The target is a stress-response A/B barrel domain-containing protein from Mesangiospermae; the sequence shown may be one domain of it.

Target sequence: MGEFKHLVIVKFKADVVVEEILTGLEKLVAEIDAVKSYEWGQDLESQEMLTQGFTHAILMTFDKKEDYTLFLSHPKHAEFSGTFSTVIEKIVLLDFPATLVKPPPPPPPPPAAEVKAEV

Starting nanobody, numbered sequentially along the chain: QVQLQESGGGLVQAGGSLRLSCAASGRAANALIHGWFRQAPGTEREFVAAILRIQESTYYADSVKGRFTISIDKAKNTVYLQMNSLKPEDTAVYYCAATSLLGGLEYFQYWGQGTQVTVSS

Co-folded model of the target and the binder:
């Protein structure tokens, strides 16, 4: 099975200091081992009619759905979610097992000097 | 402390209507999603309806679509379930629930005590 994705697309309320909210989520993610990776972005390139007024995307990646379930039930996530729900104007959530179609290239092999000759 | 309290249950004849209310307080009042679930004896609890508080977009189980309407009065922190065209199979204990968890409808944090709805044939 591929990785599991938690995608959150939001518009924050007008008077919200978005950097503080996103910094809080970064701290939360750092405390929860079940989260494999976390990234976010502000929309800069899309035409407004296509964004439907949403401004930010947040993407979390988990190795498997069970790790996502651990994230959801974590006390730190529950605490942050209460704050987060008060600062957003609208939201879309997509939770899905990823279908990896074009995998990343494999990492390069280690240099020969790092491989033991006697092995 | 109870953060969600249902009211409005009772006995009604098939084809009739009832309106359930759920008063929310504390952290549950500002939850992202409010919903209704029900459980008949000998069955698992099942989803009925949900509303996203900030956008008021709604979602219904297929078995109630077109007959039930969920709504919210944000000023009163009260969620309603208007149940029309009631059938005997709608007989159950109805629970209001709420969550701010970003996991959708599977993980509700706050639950009411339940209110009985009985639909006689």
């Amino acid at each position: 099975m591929g990785e599991f994705k938690h995608l959150v697309i939001v518009k924050f309320k007008a008077d919200v200091v978005v950097e503080e909210i996103l910094t809080g989520l970064e701290k939360l993610v750092a405390e929860i081992d079940a989260v494999k990776s976390y990234e976010w972005g502000q929309d800069l390139e899309s035409q407004e009619m296509l964004t439907q007024g949403f401004t930010h995307a947040i993407l979390m990646t988990f190795d498997k759905k069970e790790d996502y379930t651990l994230f959801l039930s974590h006390p730190k996530h529950a605490e942050f979610s209460g704050t987060f729900s008060t600062v957003i104007e609208k939201i879309v959530l997509l939770d899905f097992p990823a279908t990896l179609v074009k995998p990343p290239p494999p990492p390069p092999p280690p240099p020969a000097a790092e491989v033991k000759a006697e092995v | 402390q109870v953060q969600l309290q249902e009211s409005g249950g009772g006995l009604v004849q098939a084809g009739g209507s009832l309106r359930l209310s759920c008063a929310a307080s504390g952290r549950a009042a500002n939850a992202l999603i409010h919903g209704w679930f029900r459980q008949a004896p000998g069955t698992e609890r099942e989803f009925v309806a949900a509303i996203l508080r900030i956008q008021e977009s709604t979602y219904y189980a297929d078995s109630v679509k077109g007959r039930f309407t969920i709504s919210i009065d944000k000023a009163k922190n009260t969620v309603y379930l208007q149940m029309n065209s009631l059938k005997p199979e709608d007989t159950a204990v109805y629970y209001c629930a709420a969550t701010s968890l970003l996991g959708g409808l599977e993980y509700f944090q706050y639950w009411g005590q339940g209110t009985q709805v009985t639909v006689s044939s």

All structures and effects described here are expected from a structure prediction model, not measured, and real binding may differ.

## Step 1: G103I

The first mutation is in the binder's CDR3 loop, where G103 becomes isoleucine. Glycine has no side chain, and here it makes only slight contact with the target's Y68, L72 and D95.

G103I ranks worse than the starting design, which remains the current lead. The model no longer settles on a trustworthy placement, so no new contacts can be read. A likely reason is size: a branched side chain now needs room where there was none before.

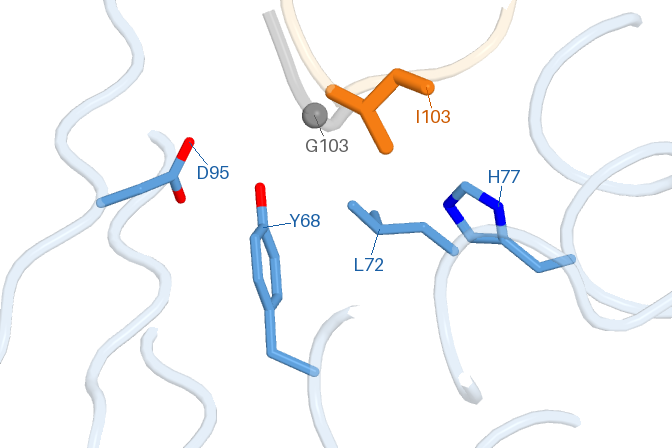
G103I beside the target's Y68, L72, H77 and D95, with the old residue in gray, the new one in orange and the target's residues in blue. In every panel, a dashed line is a polar contact in that particular model; the text counts only contacts that most of the models share.

## Step 2: L102P

Next door in CDR3, L102 is replaced by proline. In the current lead, this leucine rests against F84, an aromatic residue on one of the target's helices.

By the model, L102P is less likely to bind, and the lead is unchanged. The binder's position becomes uncertain, so the fate of the F84 contact is unknown. Proline's side chain is shorter than leucine's, and it may simply offer less greasy surface.

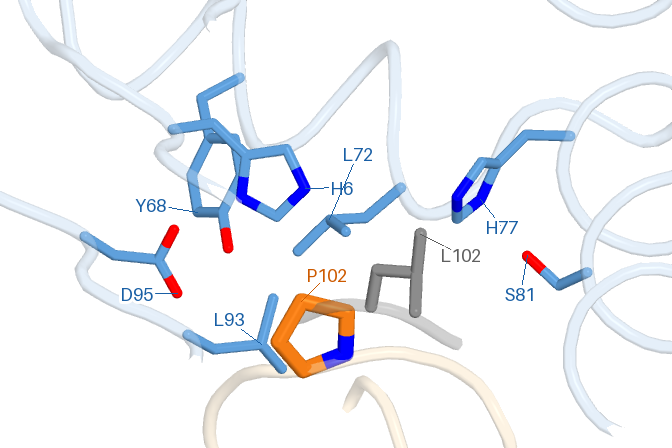
L102P laid onto the earlier design's pose, near the target's Y68, L72, L93 and neighboring residues.

## Step 3: Y107F

Y107, toward the end of CDR3, lies against T69 and L72 on a target helix. Changing it to phenylalanine keeps the aromatic ring and removes the hydroxyl group.

The two designs rank about level, so the lead stays as it is. F107 touches the same two residues, T69 and L72. This suggests that the ring does most of the work here and that the hydroxyl matters little.

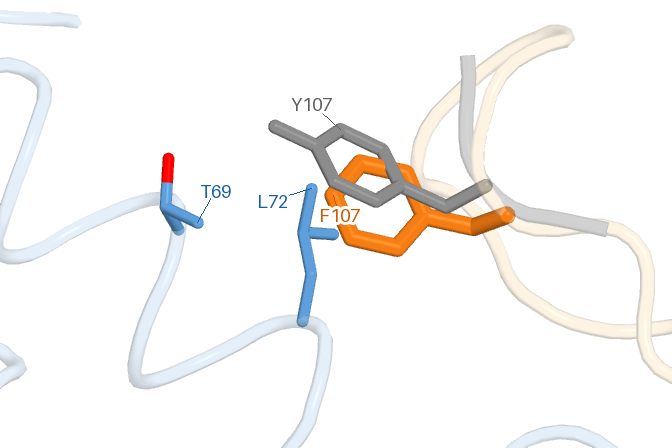
Y107F against the target's T69 and L72.

## Step 4: L52R

This mutation moves to CDR2. L52 sits against I91, a hydrophobic residue on a target strand, and arginine takes its place.

L52R ranks far worse, and the current lead is kept. No dependable pose emerges, so the arginine's surroundings cannot be described. The probable problem is polarity: a long, positively charged side chain is a poor substitute for leucine beside an isoleucine.

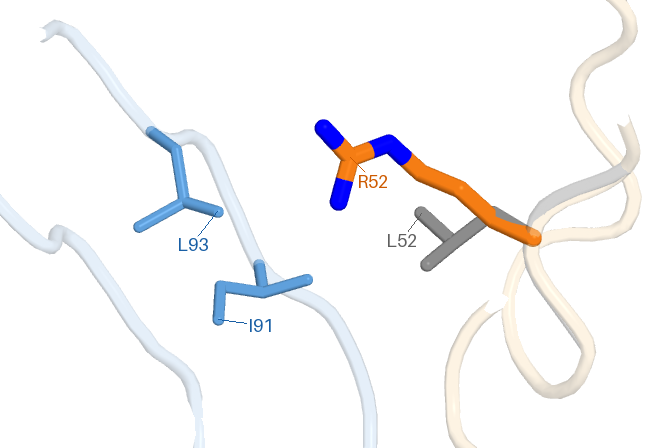
L52R laid onto the earlier design's pose, near the target's I91 and L93.

## Step 5: I54T

I54, also in CDR2, touches the target's I88, E89 and K90. Threonine is smaller than isoleucine and carries a hydroxyl group.

The model ranks I54T better, and it becomes the current lead. T54 keeps all three neighbors. Elsewhere, L52 loses its contact with I91 and L102 its contact with F84, so the contact list alone does not explain the gain. One possibility is that a more polar side chain is better suited to a spot lined by charged E89 and K90.

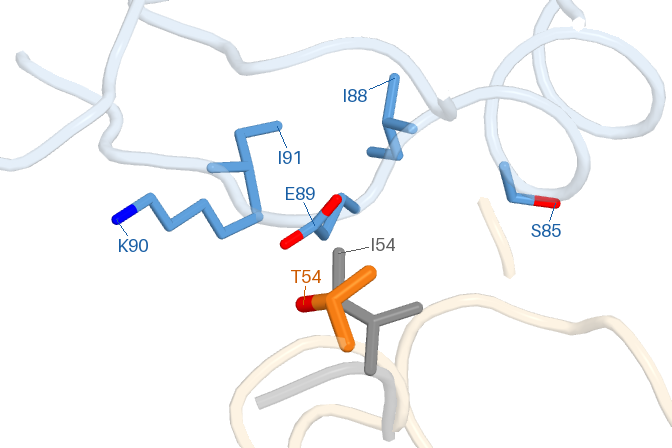
I54T among the target's S85, I88, E89, K90 and I91.

## Step 6: A31G/L32V

Two neighbors in CDR1 change together. A31 makes slight contact with the target's S85, while L32 lies against I91. Glycine removes the first side chain, and valine shortens the second.

The pair ranks about the same as the current lead, which is retained. G31 has no lasting contact with the target, and V32 now meets S85 instead of I91. The binder's R53 also shifts: its side chain hydrogen-bonds to the backbone of S85 but comes close to K13, which carries the same positive charge. These gains and losses may roughly cancel, though the contributions of the two mutations cannot be separated.

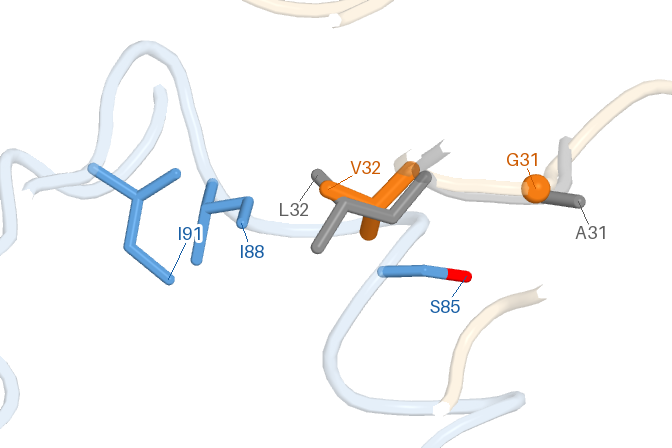
A31G and L32V near the target's S85, I88 and I91.

## Step 7: L32I/Y107W

This double mutation starts again from the lead, with A31 and L32 in place. L32 touches I91, and Y107 touches L72. The first becomes isoleucine, and the second becomes tryptophan, the largest aromatic residue.

Together they are more likely to bind, by the model, and the design carrying both is the new lead. I32 now contacts S85 and I88, while W107 spreads across T69, L72 and S73. The wider reach of tryptophan's double ring may help, but the two changes arrive together, and this step cannot say which one matters.

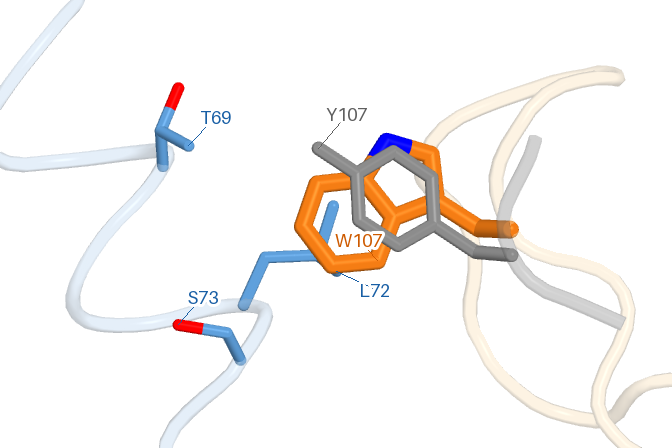
The Y107W half of the double mutation, against the target's T69, L72 and S73.

## Step 8: L101F

In CDR3, L101 fits against A78, a small residue on a target helix. Phenylalanine puts a bulkier aromatic ring in its place.

The result ranks far worse, so L101 stays. F101 has only faint contact with L72, H77 and A78. L102 does regain F84, but W107 loses S73. The ring is probably too large for this site, since it touches more residues yet settles firmly against none.

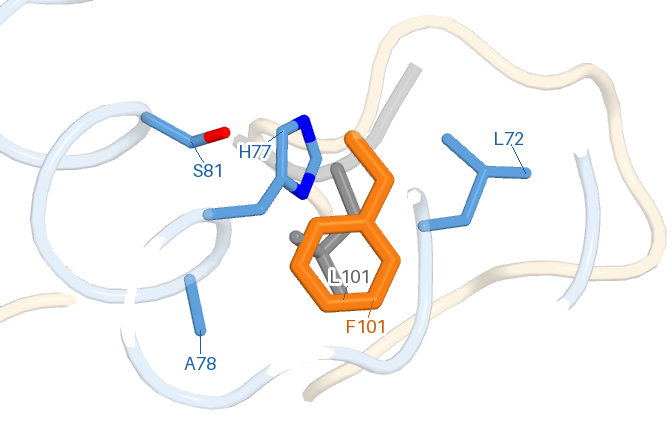
L101F near the target's L72, H77, A78 and S81.

## Step 9: L102E

L102 is changed once more, this time to glutamate. In the current lead, the leucine's side chain lies against L93 on a target strand, and its own backbone hydrogen-bonds to Y68.

L102E is far less likely to bind, by the model, and is not carried forward. The predicted pose is too uncertain to show any contacts. The likely cause is the negative charge, which is a bad match for a greasy neighbor such as L93.

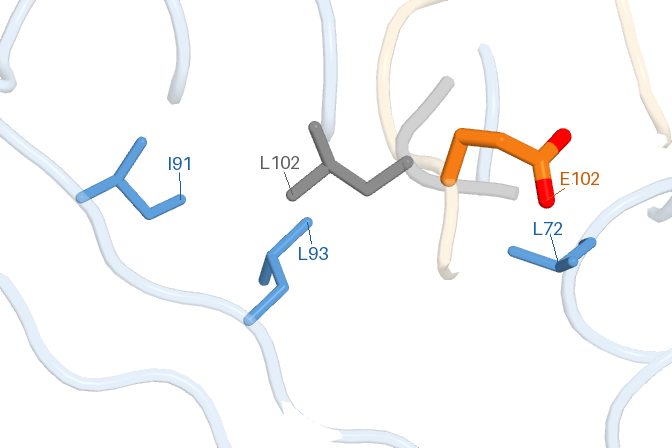
L102E near the target's L72, I91 and L93.

## Step 10: S100N

S100 opens the stretch of CDR3 that meets the target. It touches S81 and forms a hydrogen bond with S85. Asparagine is also polar but larger.

The model places S100N below the current lead, which does not change. N100 still touches S81 and still bonds to S85, so the contacts do not explain the drop. The extra size may carry a cost that they fail to show.

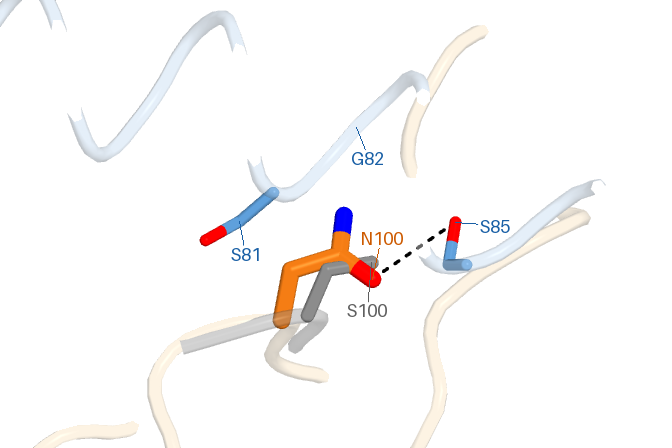
S100N beside the target's S81, G82 and S85.

## Step 11: L52E/L101E

Two leucines become glutamates at once. L52 in CDR2 has no lasting contact with the target in the current lead, whereas L101 in CDR3 lies against A78.

The double mutant ranks far worse, leaving the lead as it was. Neither glutamate can be placed with any confidence. Two added negative charges in place of two hydrophobic side chains plausibly weaken the predicted fit, but how much each contributes is unknown.

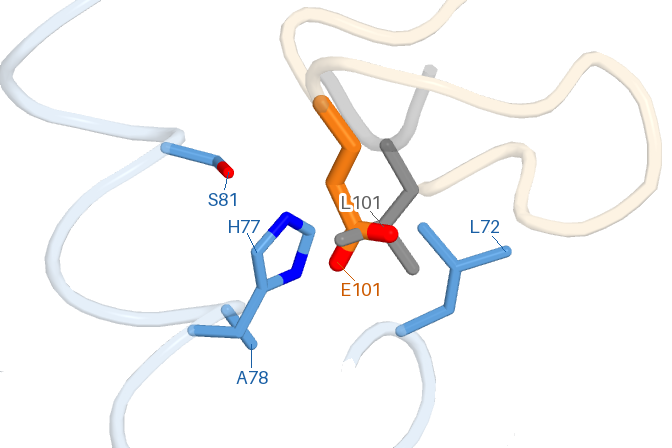
The L101E half of the double mutation, near the target's L72, H77, A78 and S81.

## Step 12: I32F

Back in CDR1, I32 touches the target's S85 and I88. Phenylalanine replaces it with a larger, flat aromatic side chain.

I32F ranks better and becomes the current lead. F32 holds on to S85 and I88 and adds F84 and I91. Other parts of the binder gain as well: L52 again meets I91, while the side chains of R27 and R53 hydrogen-bond to the backbones of E79 and S85. The ring's greater size probably lets it cover more of this largely hydrophobic patch.

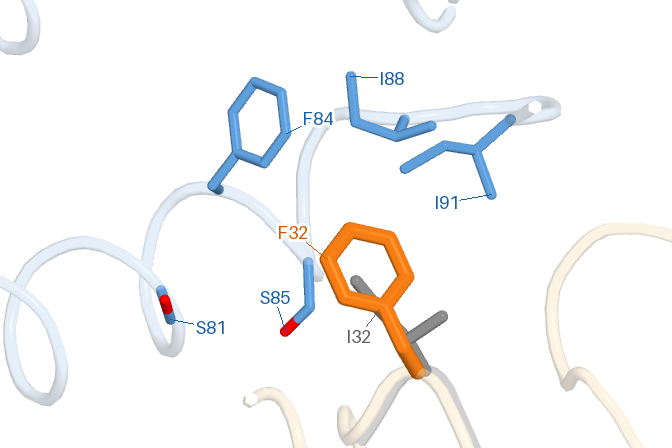
I32F among the target's S81, F84, S85, I88 and I91.

## Step 13: R53V

R53 in CDR2 presents a mixed picture. Its side chain hydrogen-bonds to the backbone of S85, yet it also sits near K13, another positive charge. Valine removes both the charge and the ability to form that bond.

This variant ranks far worse, and R53 is kept. V53 finds no stable partner on the target. R27 loses its bond to E79, and S100 loses its bond to S85, although the backbone of S100 now bonds to S81. The lost polar contact seems to outweigh any relief from the crowding of like charges.

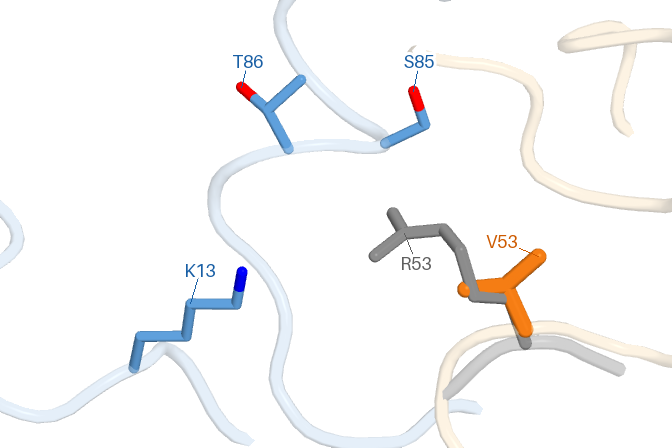
R53V near the target's K13, S85 and T86.

## Step 14: G103K

G103 is tested again, now with lysine, a long and positively charged residue. In the current lead, the glycine only grazes Y68 and L72.

G103K is far less likely to bind, by the model, so the glycine remains. K103 does lie against L72, but R27 loses its hydrogen bond to E79. A new contact is therefore no guarantee of a better rank. As with isoleucine, the likely difficulty is fitting any sizeable side chain at this point in the loop.

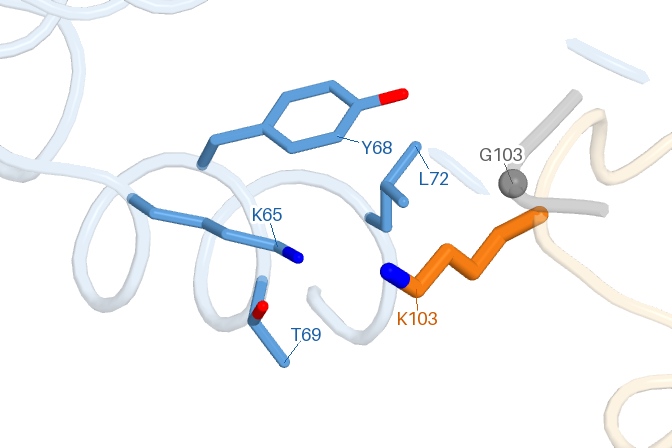
G103K near the target's K65, Y68, T69 and L72.

## Step 15: W107E

W107 covers T69, L72 and S73 on the target helix. Glutamate swaps its broad aromatic surface for a small, negatively charged group.

W107E ranks worse, and the current lead stands. E107 keeps no steady contact with the target. The loss of aromatic surface over L72 is a reasonable explanation.

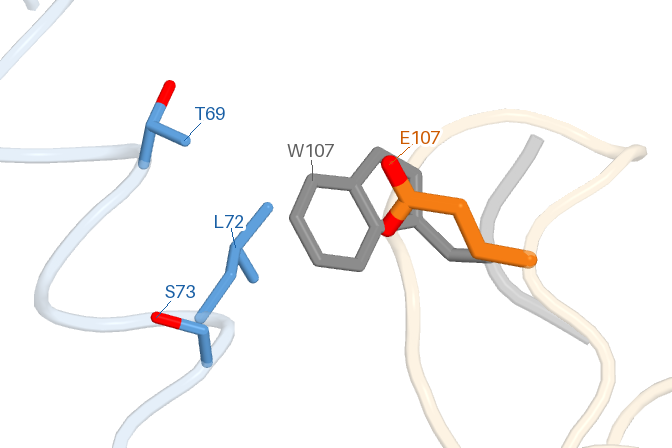
W107E against the target's T69, L72 and S73.

## Step 16: W107Q

The same tryptophan now becomes glutamine, which is close to glutamate in size but has no charge.

W107Q also ranks worse, and W107 is retained. Only a light touch on L72 survives. L102 gains I91, while T54 loses I88. Because the uncharged residue falls short too, charge alone is unlikely to be the problem; the missing aromatic ring fits both results.

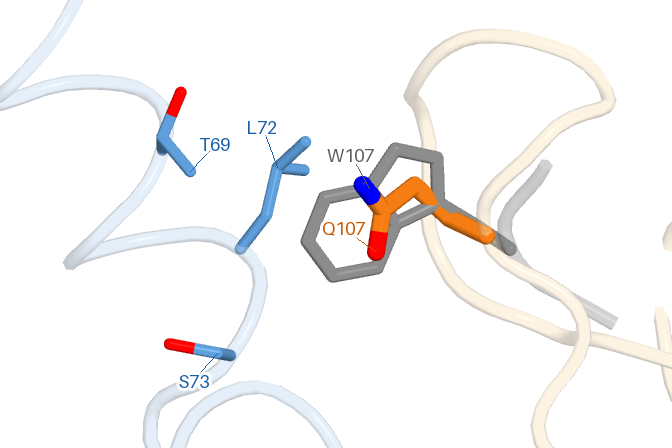
W107Q against the target's T69, L72 and S73.

## Step 17: L101I

L101, which lies against A78, is replaced by isoleucine. The two side chains have the same number of atoms but branch at different points.

L101I ranks better and becomes the current lead. I101 touches H77 as well as A78. On the other side of the ledger, R27 loses its bond to E79 and T54 its contact with I88. The altered branching may suit the small space beside A78, though the contacts give only a partial explanation.

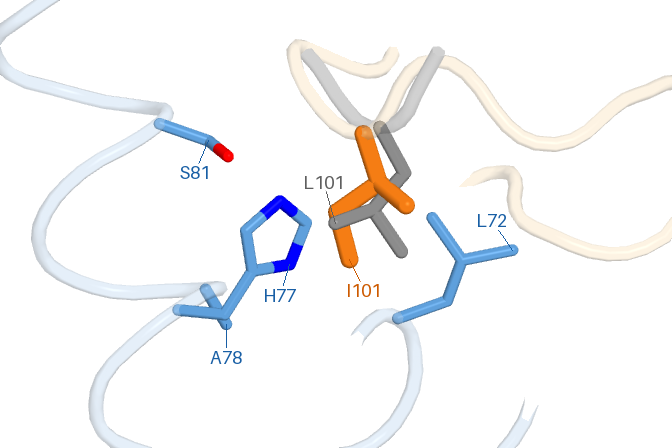
L101I near the target's L72, H77, A78 and S81.

## The best design

The lead after L101I is the best design overall, and by the model it is far more likely to bind than the starting nanobody. It differs by four mutations: L32F, I54T, L101I and Y107W.

Final nanobody: QVQLQESGGGLVQAGGSLRLSCAASGRAANAFIHGWFRQAPGTEREFVAAILRTQESTYYADSVKGRFTISIDKAKNTVYLQMNSLKPEDTAVYYCAATSILGGLEWFQYWGQGTQVTVSS

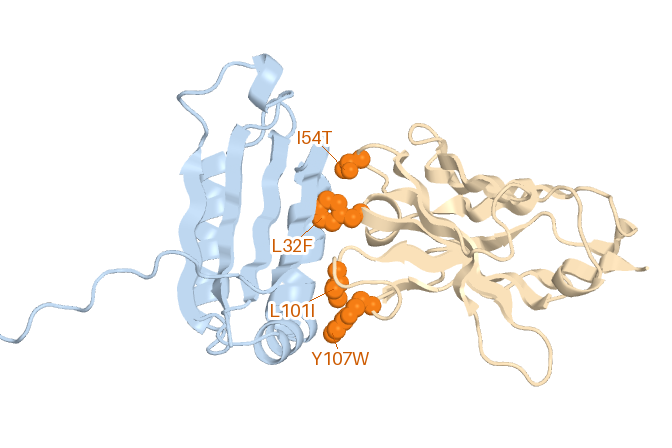
The whole final complex, with the target in pale blue, the binder in pale orange and the side chains that differ from the start as orange spheres.

## What this target wants from a binder

The predictions favor a binder that covers the target's greasy patches with well-sized hydrophobic side chains and reaches the serines around them with polar ones.

In CDR1, position 32 favors a large aromatic residue. Phenylalanine spans F84, S85, I88 and I91, and it ranks above isoleucine in a direct comparison. Position 107 in CDR3 also favors an aromatic ring, over T69, L72 and S73. Tyrosine and phenylalanine rank alike there, and glutamate and glutamine both fall below tryptophan. Tryptophan's own advantage over tyrosine is less certain, because it arrived together with L32I.

Position 101 calls for a compact hydrophobic side chain beside H77 and A78: isoleucine ranks above leucine, and phenylalanine far below it. Leucine remains the best choice tried at 102, where proline and glutamate both do worse. It is also the safer choice at 52, near I91, where arginine does badly. Glutamate was tried at 52 only alongside L101E, so its separate effect is unknown.

Polar residues matter as well. Arginine at 53 is worth keeping for its bond to the backbone of S85, despite K13 nearby. Threonine is favored over isoleucine at 54, next to E89, and serine over the larger asparagine at 100, where it meets S81 and S85. N30 and Q55 also hydrogen-bond to the target in the final model, but neither was varied.

The main things to avoid are charges in place of the hydrophobic residues at 52, 102 and 107, and any side chain at 103, where glycine outranks both isoleucine and lysine. Contacts are a useful guide but an incomplete one: S100N keeps its contacts and still ranks worse, while I54T ranks better even as contacts elsewhere are lost.